Side-chain swaps in a minibinder against a SnoaL-like protein

The target was a SnoaL-like protein from Promicromonospora.

Target sequence: MHAGGTVQVRAESAVRVAVVELLAARVAGASPGELAPRFGAGVDLGLAGVGLLGEALAVEHIDLDTIRAEGDRAVATGTGRARVRATGVALVGEFALDVAVGPDGLINRYDVLEDRWTAAGPE

Starting binder sequence: MKASDFFESEEDFEEAKAEGRENLKKMSDPKKKLEYAFEFENLLVHIMMTAKSPEEAHSRTKAFLEDMEERINQ

Here is the predicted structure of the unmutated complex.
């Protein structure tokens, strides 16, 4: 079944979907190779601070607080919990992401605007 | 604590990230870009866990960026 070839209106914007799916894949432990198909050729990728992309962290939980989208660009903010894999040290904190998608729906800009992660001690 | 706390200033940290971002713009392969971003975050986590001084954090970050630039030229 084809839904007529057009989006009626805003069930979800492409950039909002891209952000949610990227973060879900990261919590599921996706590797760079598994994440790469979500990104366009020539993506403007900022170097991440301590946050959502590194292998050194086991990301356990992410809460998205807001996604403010305008057209093909969004700023997403939230909080998360991760553990340093080598030590088990828990990190908690806040993040802000600046994400854009191209006409193909692939991410063509990804930048970490804010990541304030601190050691949280054992719960 | 956050990664920038291990640098002389927040400006120095942002400058290092900007240098790396410029290096990434010279690449076209998203997988390679993501690998470098993962490696950079791994470096920062390791700095947060083990660095003894801002000089050590700076030196390790400079080494990473130099290695990155050299690999781009290969």
């Amino acid at each position: 079944m084809h839904a007529g070839g057009t989006v009626q209106v805003r069930a979800e914007s492409a950039v909002r979907v891209a952000v949610v799916e990227l973060l879900a894949a990261r919590v599921a432990g996706a590797s760079p190779g598994e994440l790469a198909p979500r990104f366009g050729a020539g993506v403007d990728l900022g170097l991440a601070g301590v946050g959502l992309l590194g292998e050194a962290l086991a990301v356990e939980h992410i809460d998205l607080d807001t996604i403010r989208a305008e057209g093909d660009r969004a700023v997403a903010t939230g909080t998360g919990r991760a553990r340093v894999r080598a030590t088990g040290v828990a990190l908690v904190g806040e993040f802000a992401l600046d994400v854009a998608v191209g006409p193909d729906g692939l991410i063509n800009r990804y930048d970490v605007l804010e990541d304030r992660w601190t050691a949280a001690g054992p719960e | 604590m956050k990664a920038s706390d291990f640098f002389e200033s927040e400006e120095d940290f942002e400058e290092a990230k900007a240098e790396g971002r410029e290096n990434l713009k010279k690449m076209s392969d998203p997988k390679k870009k993501l690998e470098y971003a993962f490696e950079f975050e791994n470096l920062l986590v390791h700095i947060m866990m083990t660095a003894k001084s801002p000089e050590e954090a700076h030196s390790r970050t400079k080494a990473f960026l130099e290695d990155m630039e050299e690999r781009i030229n290969q």

All structures and outcomes described here were predicted by a model, and none was measured in an experiment.

1. Given F to V at position 40 and N to R at position 42, the model expected weaker binding than for the starting design, the first parent. On the binder's second helix, F40 had rested on target L47, and N42 had hydrogen-bonded to the backbone of target E55 and A56. The variant could not be placed reliably, and neither swap could be blamed alone.

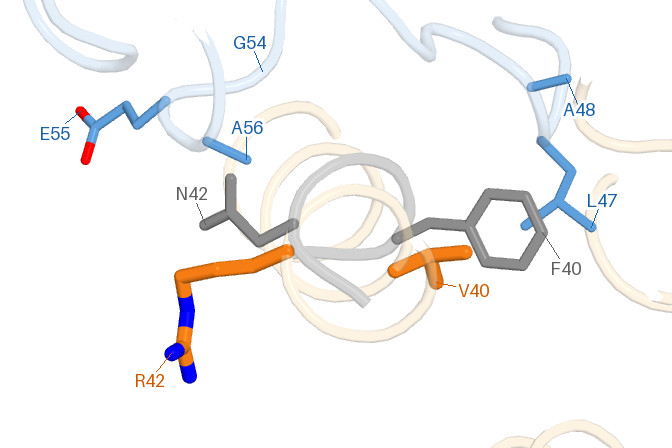
F to V at position 40 and N to R at position 42, with old side chains gray, new ones orange, and target L47, A48 and G54 to A56 blue. In every panel, a dashed line is a polar contact in that particular model; the text follows the consensus of the predictions, so the two can differ.

2. Per the model, K to L at position 33 with M to E at position 48 probably impaired recognition severely. Binder K33 had hydrogen-bonded to the backbone of target V43, and binder M48 had touched target V50. No dependable pose emerged. Removing a donor, placing a charge against valine, or both may have been responsible.

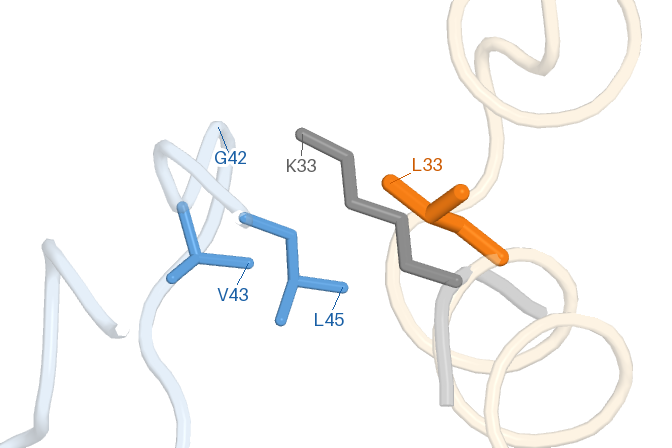
K to L at position 33, with target G42, V43 and L45.

3. The swaps were F to T at position 38 and N to W at position 42, and the predicted hold on the target was looser. Binder F38 had spanned target P32, L35 and L53 to E55. Tryptophan may have been too bulky for the backbone site used by binder N42, but the variant's position was too uncertain to show this.

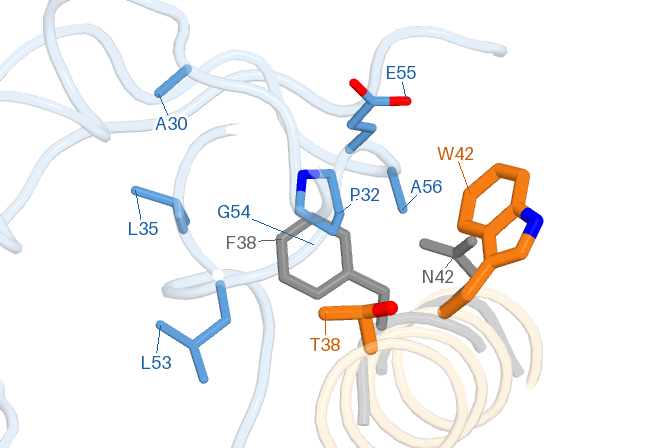
F to T at position 38 and N to W at position 42, with target P32, L35 and L53 to A56.

4. With L to I at position 44, computed affinity improved. Leucine had touched target G49 and V50. Isoleucine kept only the glycine contact, while binder K17 gained one with target A48. Branching nearer the backbone may have let the binder settle differently against this loop. The variant became the parent.

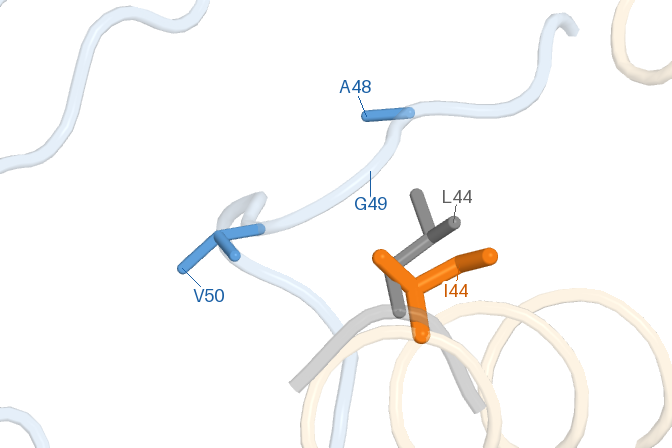
L to I at position 44, with target A48, G49 and V50.

5. Given K to I at position 17 and R to Y at position 21, the model expected greatly diminished binding. On the binder's first helix, K17 had met target A48, and R21 had formed salt bridges with target D44 and D111. The variant had no convincing placement. Losing those charge pairs was a plausible cause, although the swaps were not separated.

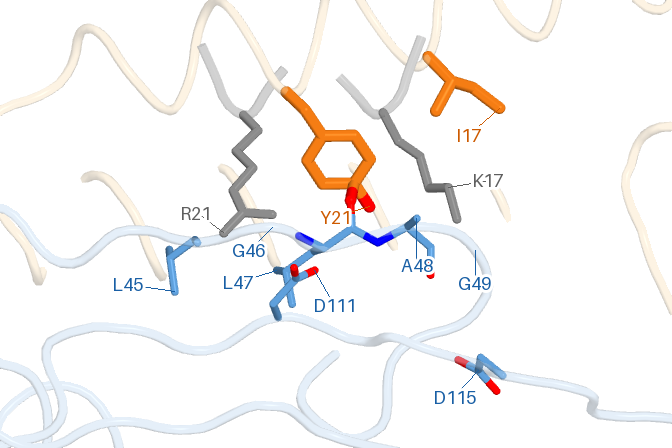
K to I at position 17 and R to Y at position 21, with target L45 to G49, D111 and D115.

6. According to the model, K to E at position 31 with N to D at position 42 probably enhanced recognition. Binder E31 still lay against target G33 and A36, and binder D42, shaped much like asparagine, kept the hydrogen bonds to the backbone of target E55 and A56. Binder E41 lost its bond to target G54. A carboxylate may have suited the backbone amides better, but the contacts did not reveal which swap helped. Both were carried forward.

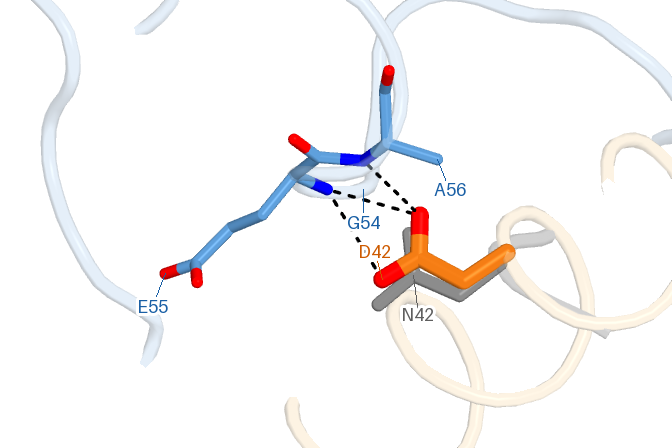
N to D at position 42, with target G54, E55 and A56.

7. The changes were M to Y at position 1 and L to M at position 34, and the modelled hold loosened. Either residue at position 1 only grazed target W117 and T118. Binder M34 retained leucine's contacts with target P32, L35, A36, F39 and L45 and added target L53, while binder D42 came near the like-charged target E55. That repulsion or methionine's flexibility might have outweighed the gains, which included binder E41 bonding to target G54 again.

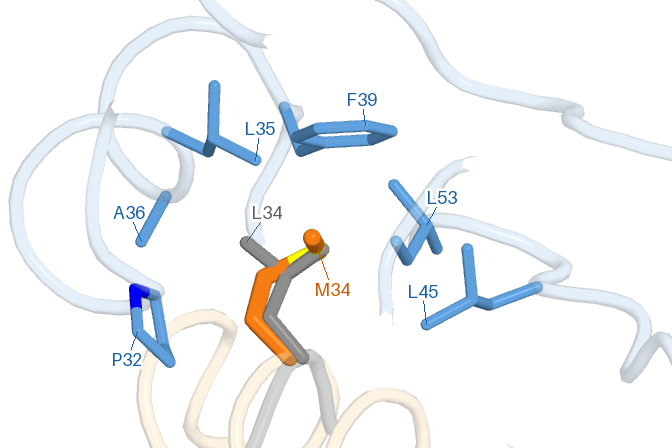
L to M at position 34, with target P32, L35, A36, F39, L45 and L53.

8. With E to I at position 41, predicted affinity worsened. Glutamate had hydrogen-bonded to the backbone of target G51 and L53. Isoleucine merely leaned on target L53 and G54, and binder V45 lost touch with target V50. Despite its nonpolar side chains, this glycine-rich loop appeared to favor a polar partner for its backbone.

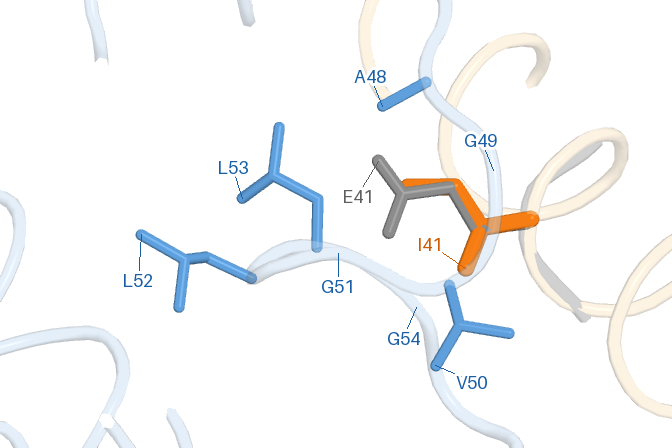
E to I at position 41, with target A48 to G54.

9. Given K to R at position 2, the model expected essentially unaltered binding. Lysine had brushed target W117, whereas arginine lay against the similarly charged target R116. Binder A3 gained contact with target G49, and binder V45 lost contact with target V50. These shifts may have cancelled out, and the parent was retained.

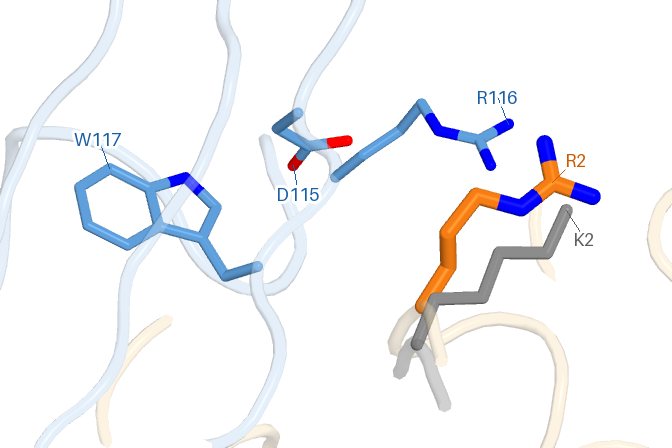
K to R at position 2, with target D115, R116 and W117.

10. Per the model, F to T at position 38 with F to W at position 40 probably enhanced recognition. Threonine covered less than the old ring, keeping target P32, L53 and G54. Tryptophan stayed on target L47 and added a hydrogen bond to the backbone of target A48, which a phenyl ring cannot supply. Binder E41 traded a bond to target G51 for one to G54, and binder L34 and E35 parted from target P32. The indole's bond was a plausible source of the gain, though not isolated here. Both swaps entered the parent.

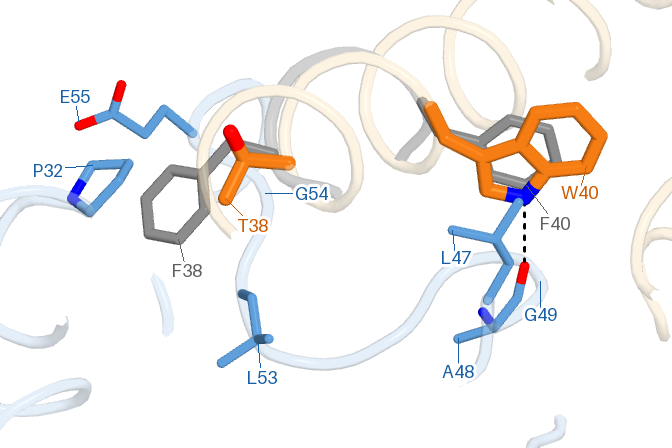
F to T at position 38 and F to W at position 40, with target P32, L47 to G49 and L53 to E55.

11. The swap was A to T at position 3, and the predicted hold was looser. Threonine kept alanine's contact with target G49, reached target A48 and hydrogen-bonded to target D115, while binder I44 picked up target V50. These added contacts did not explain the decline.

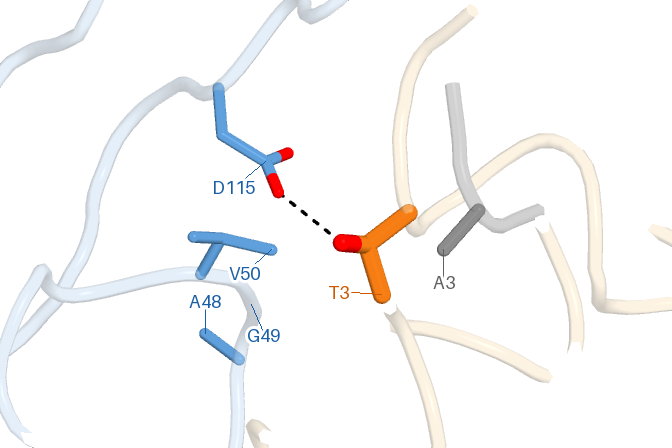
A to T at position 3, with target A48, G49, V50 and D115.

12. With W to F at position 40 and M to F at position 49, computed affinity fell. Binder F40 touched target L47 and A48 but lacked tryptophan's hydrogen bond. Binder F49 settled against target V84 and V89, where methionine had only skimmed target V84 and T87. The extra nonpolar contact apparently did not compensate for the missing indole.

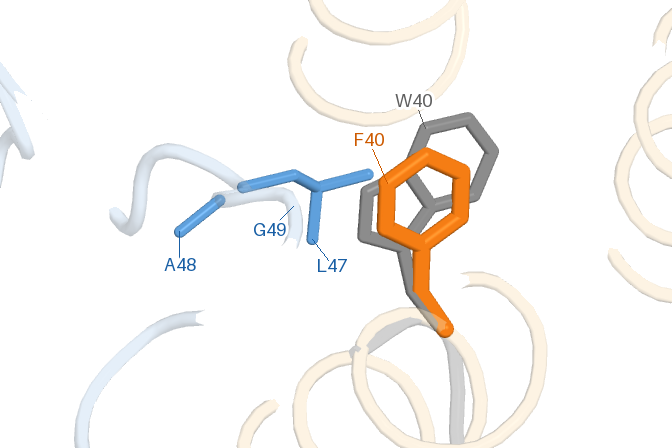
W to F at position 40, with target L47, A48 and G49.

13. Given M to F at position 49 alone, the model expected about the same binding, and the parent stood. The ring again reached target V84 and V89, without evident benefit. This pointed to the loss of binder W40 as the harmful part of the preceding variant.

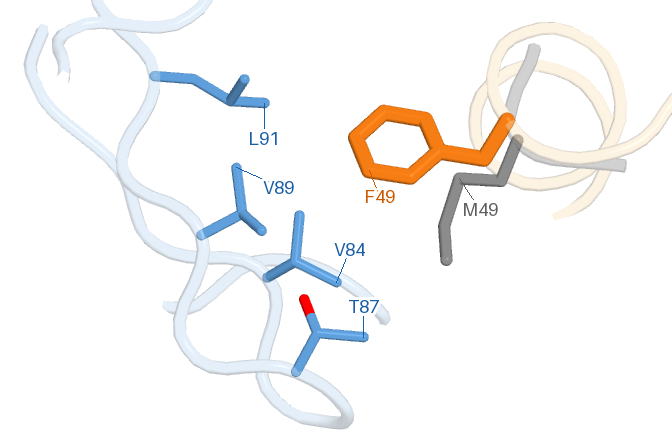
M to F at position 49, with target V84, T87, V89 and L91.

14. In the model, E to S at position 41 with I to L at position 44 probably impaired recognition greatly. Binder E41 had hydrogen-bonded to the backbone of target L52, L53 and G54, and binder I44 had touched target G49. No trustworthy pose remained. Since leucine at position 44 had supported a pose in the starting design, suspicion fell mainly on serine, perhaps too short to reach the loop.

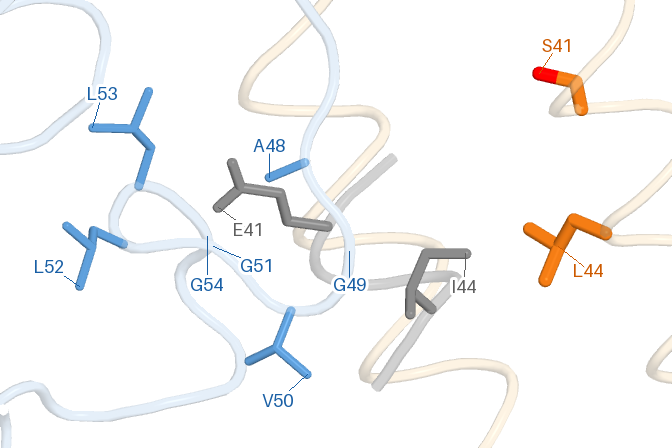
E to S at position 41 and I to L at position 44, overlaid on the parent's pose, with target A48 to G54.

15. The change was K to L at position 62, and the predicted hold was far looser. This lysine, on the binder's third helix, had made no lasting contact with the target, yet the variant could not be positioned with confidence. Any effect was presumably indirect.

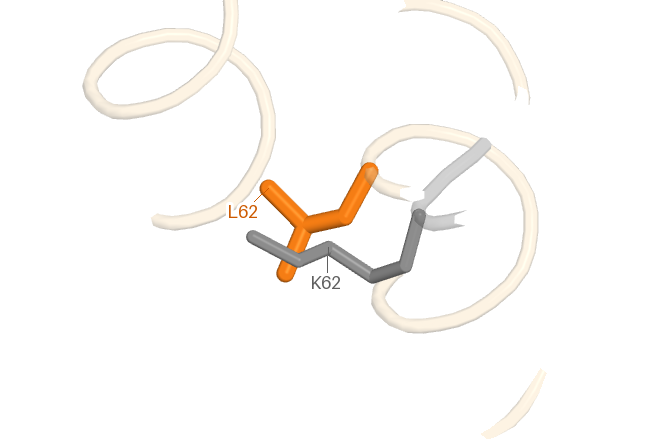
K to L at position 62, overlaid on the parent's pose, with no target residue near enough to draw.

16. With A to L at position 16 and K to L at position 62, modelled affinity improved, and both swaps were kept. Neither position touched the target consistently, before or after. Binder K17 lost contact with target L47 and A48, binder R21 ceased packing against target D111 while keeping the salt bridge, and binder K2 approached the like-charged target R116. None of this explained the gain. Because L62 alone had been harmful, L16 on the first helix may have accommodated it through packing within the binder.

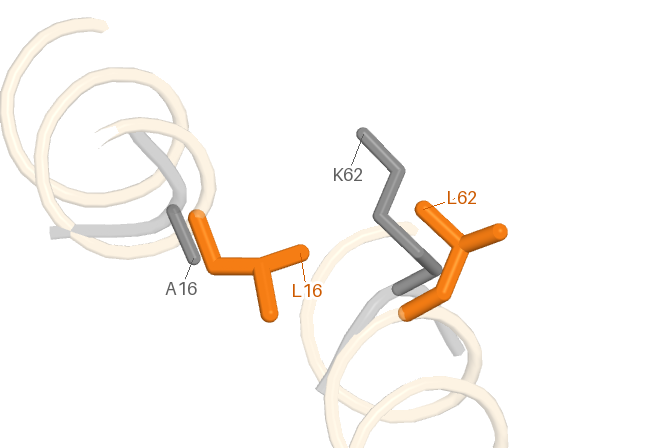
A to L at position 16 and K to L at position 62, with no target residue near enough to draw.

Variant 16 was the best design overall, with predicted binding far better than at the start.

Final binder sequence: MKASDFFESEEDFEELKAEGRENLKKMSDPEKKLEYATEWEDLIVHIMMTAKSPEEAHSRTLAFLEDMEERINQ

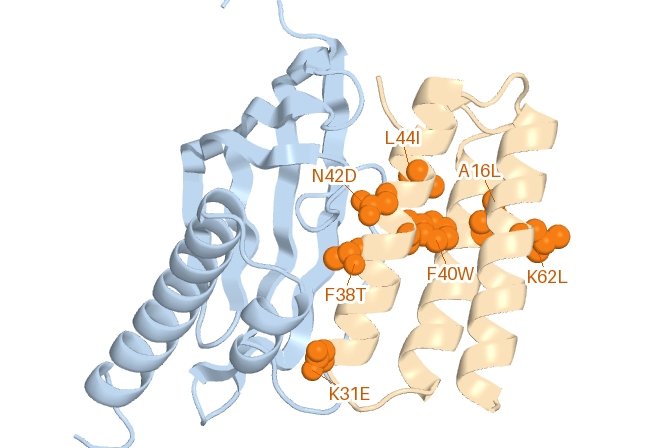
The final complex, with the target pale blue, the binder pale orange, and side chains that differ from the start as orange spheres.

The predictions favored a second helix that hydrogen-bonded to the target's backbone between A48 and A56. This meant tryptophan at binder position 40, glutamate at 41 and a compact acceptor such as aspartate at 42, with isoleucine preferred to leucine at 44. Binder L24, L34, V45 and M48 supplied nonpolar contacts, K33 bonded to the backbone of target V43, and binder R21 paired with target D44 and D111. Binder E31, T38, L16 and L62 were favored only as members of paired swaps.

The predictions disfavored isoleucine at position 41, threonine at 3, and leucine at 62 without leucine at 16. They also disfavored paired swaps that removed the charge at 21 or 33, shrank 40 or 41, enlarged 42, or placed methionine at 34 or glutamate at 48. Extra contacts alone, as at positions 3 and 49, brought no predicted gain.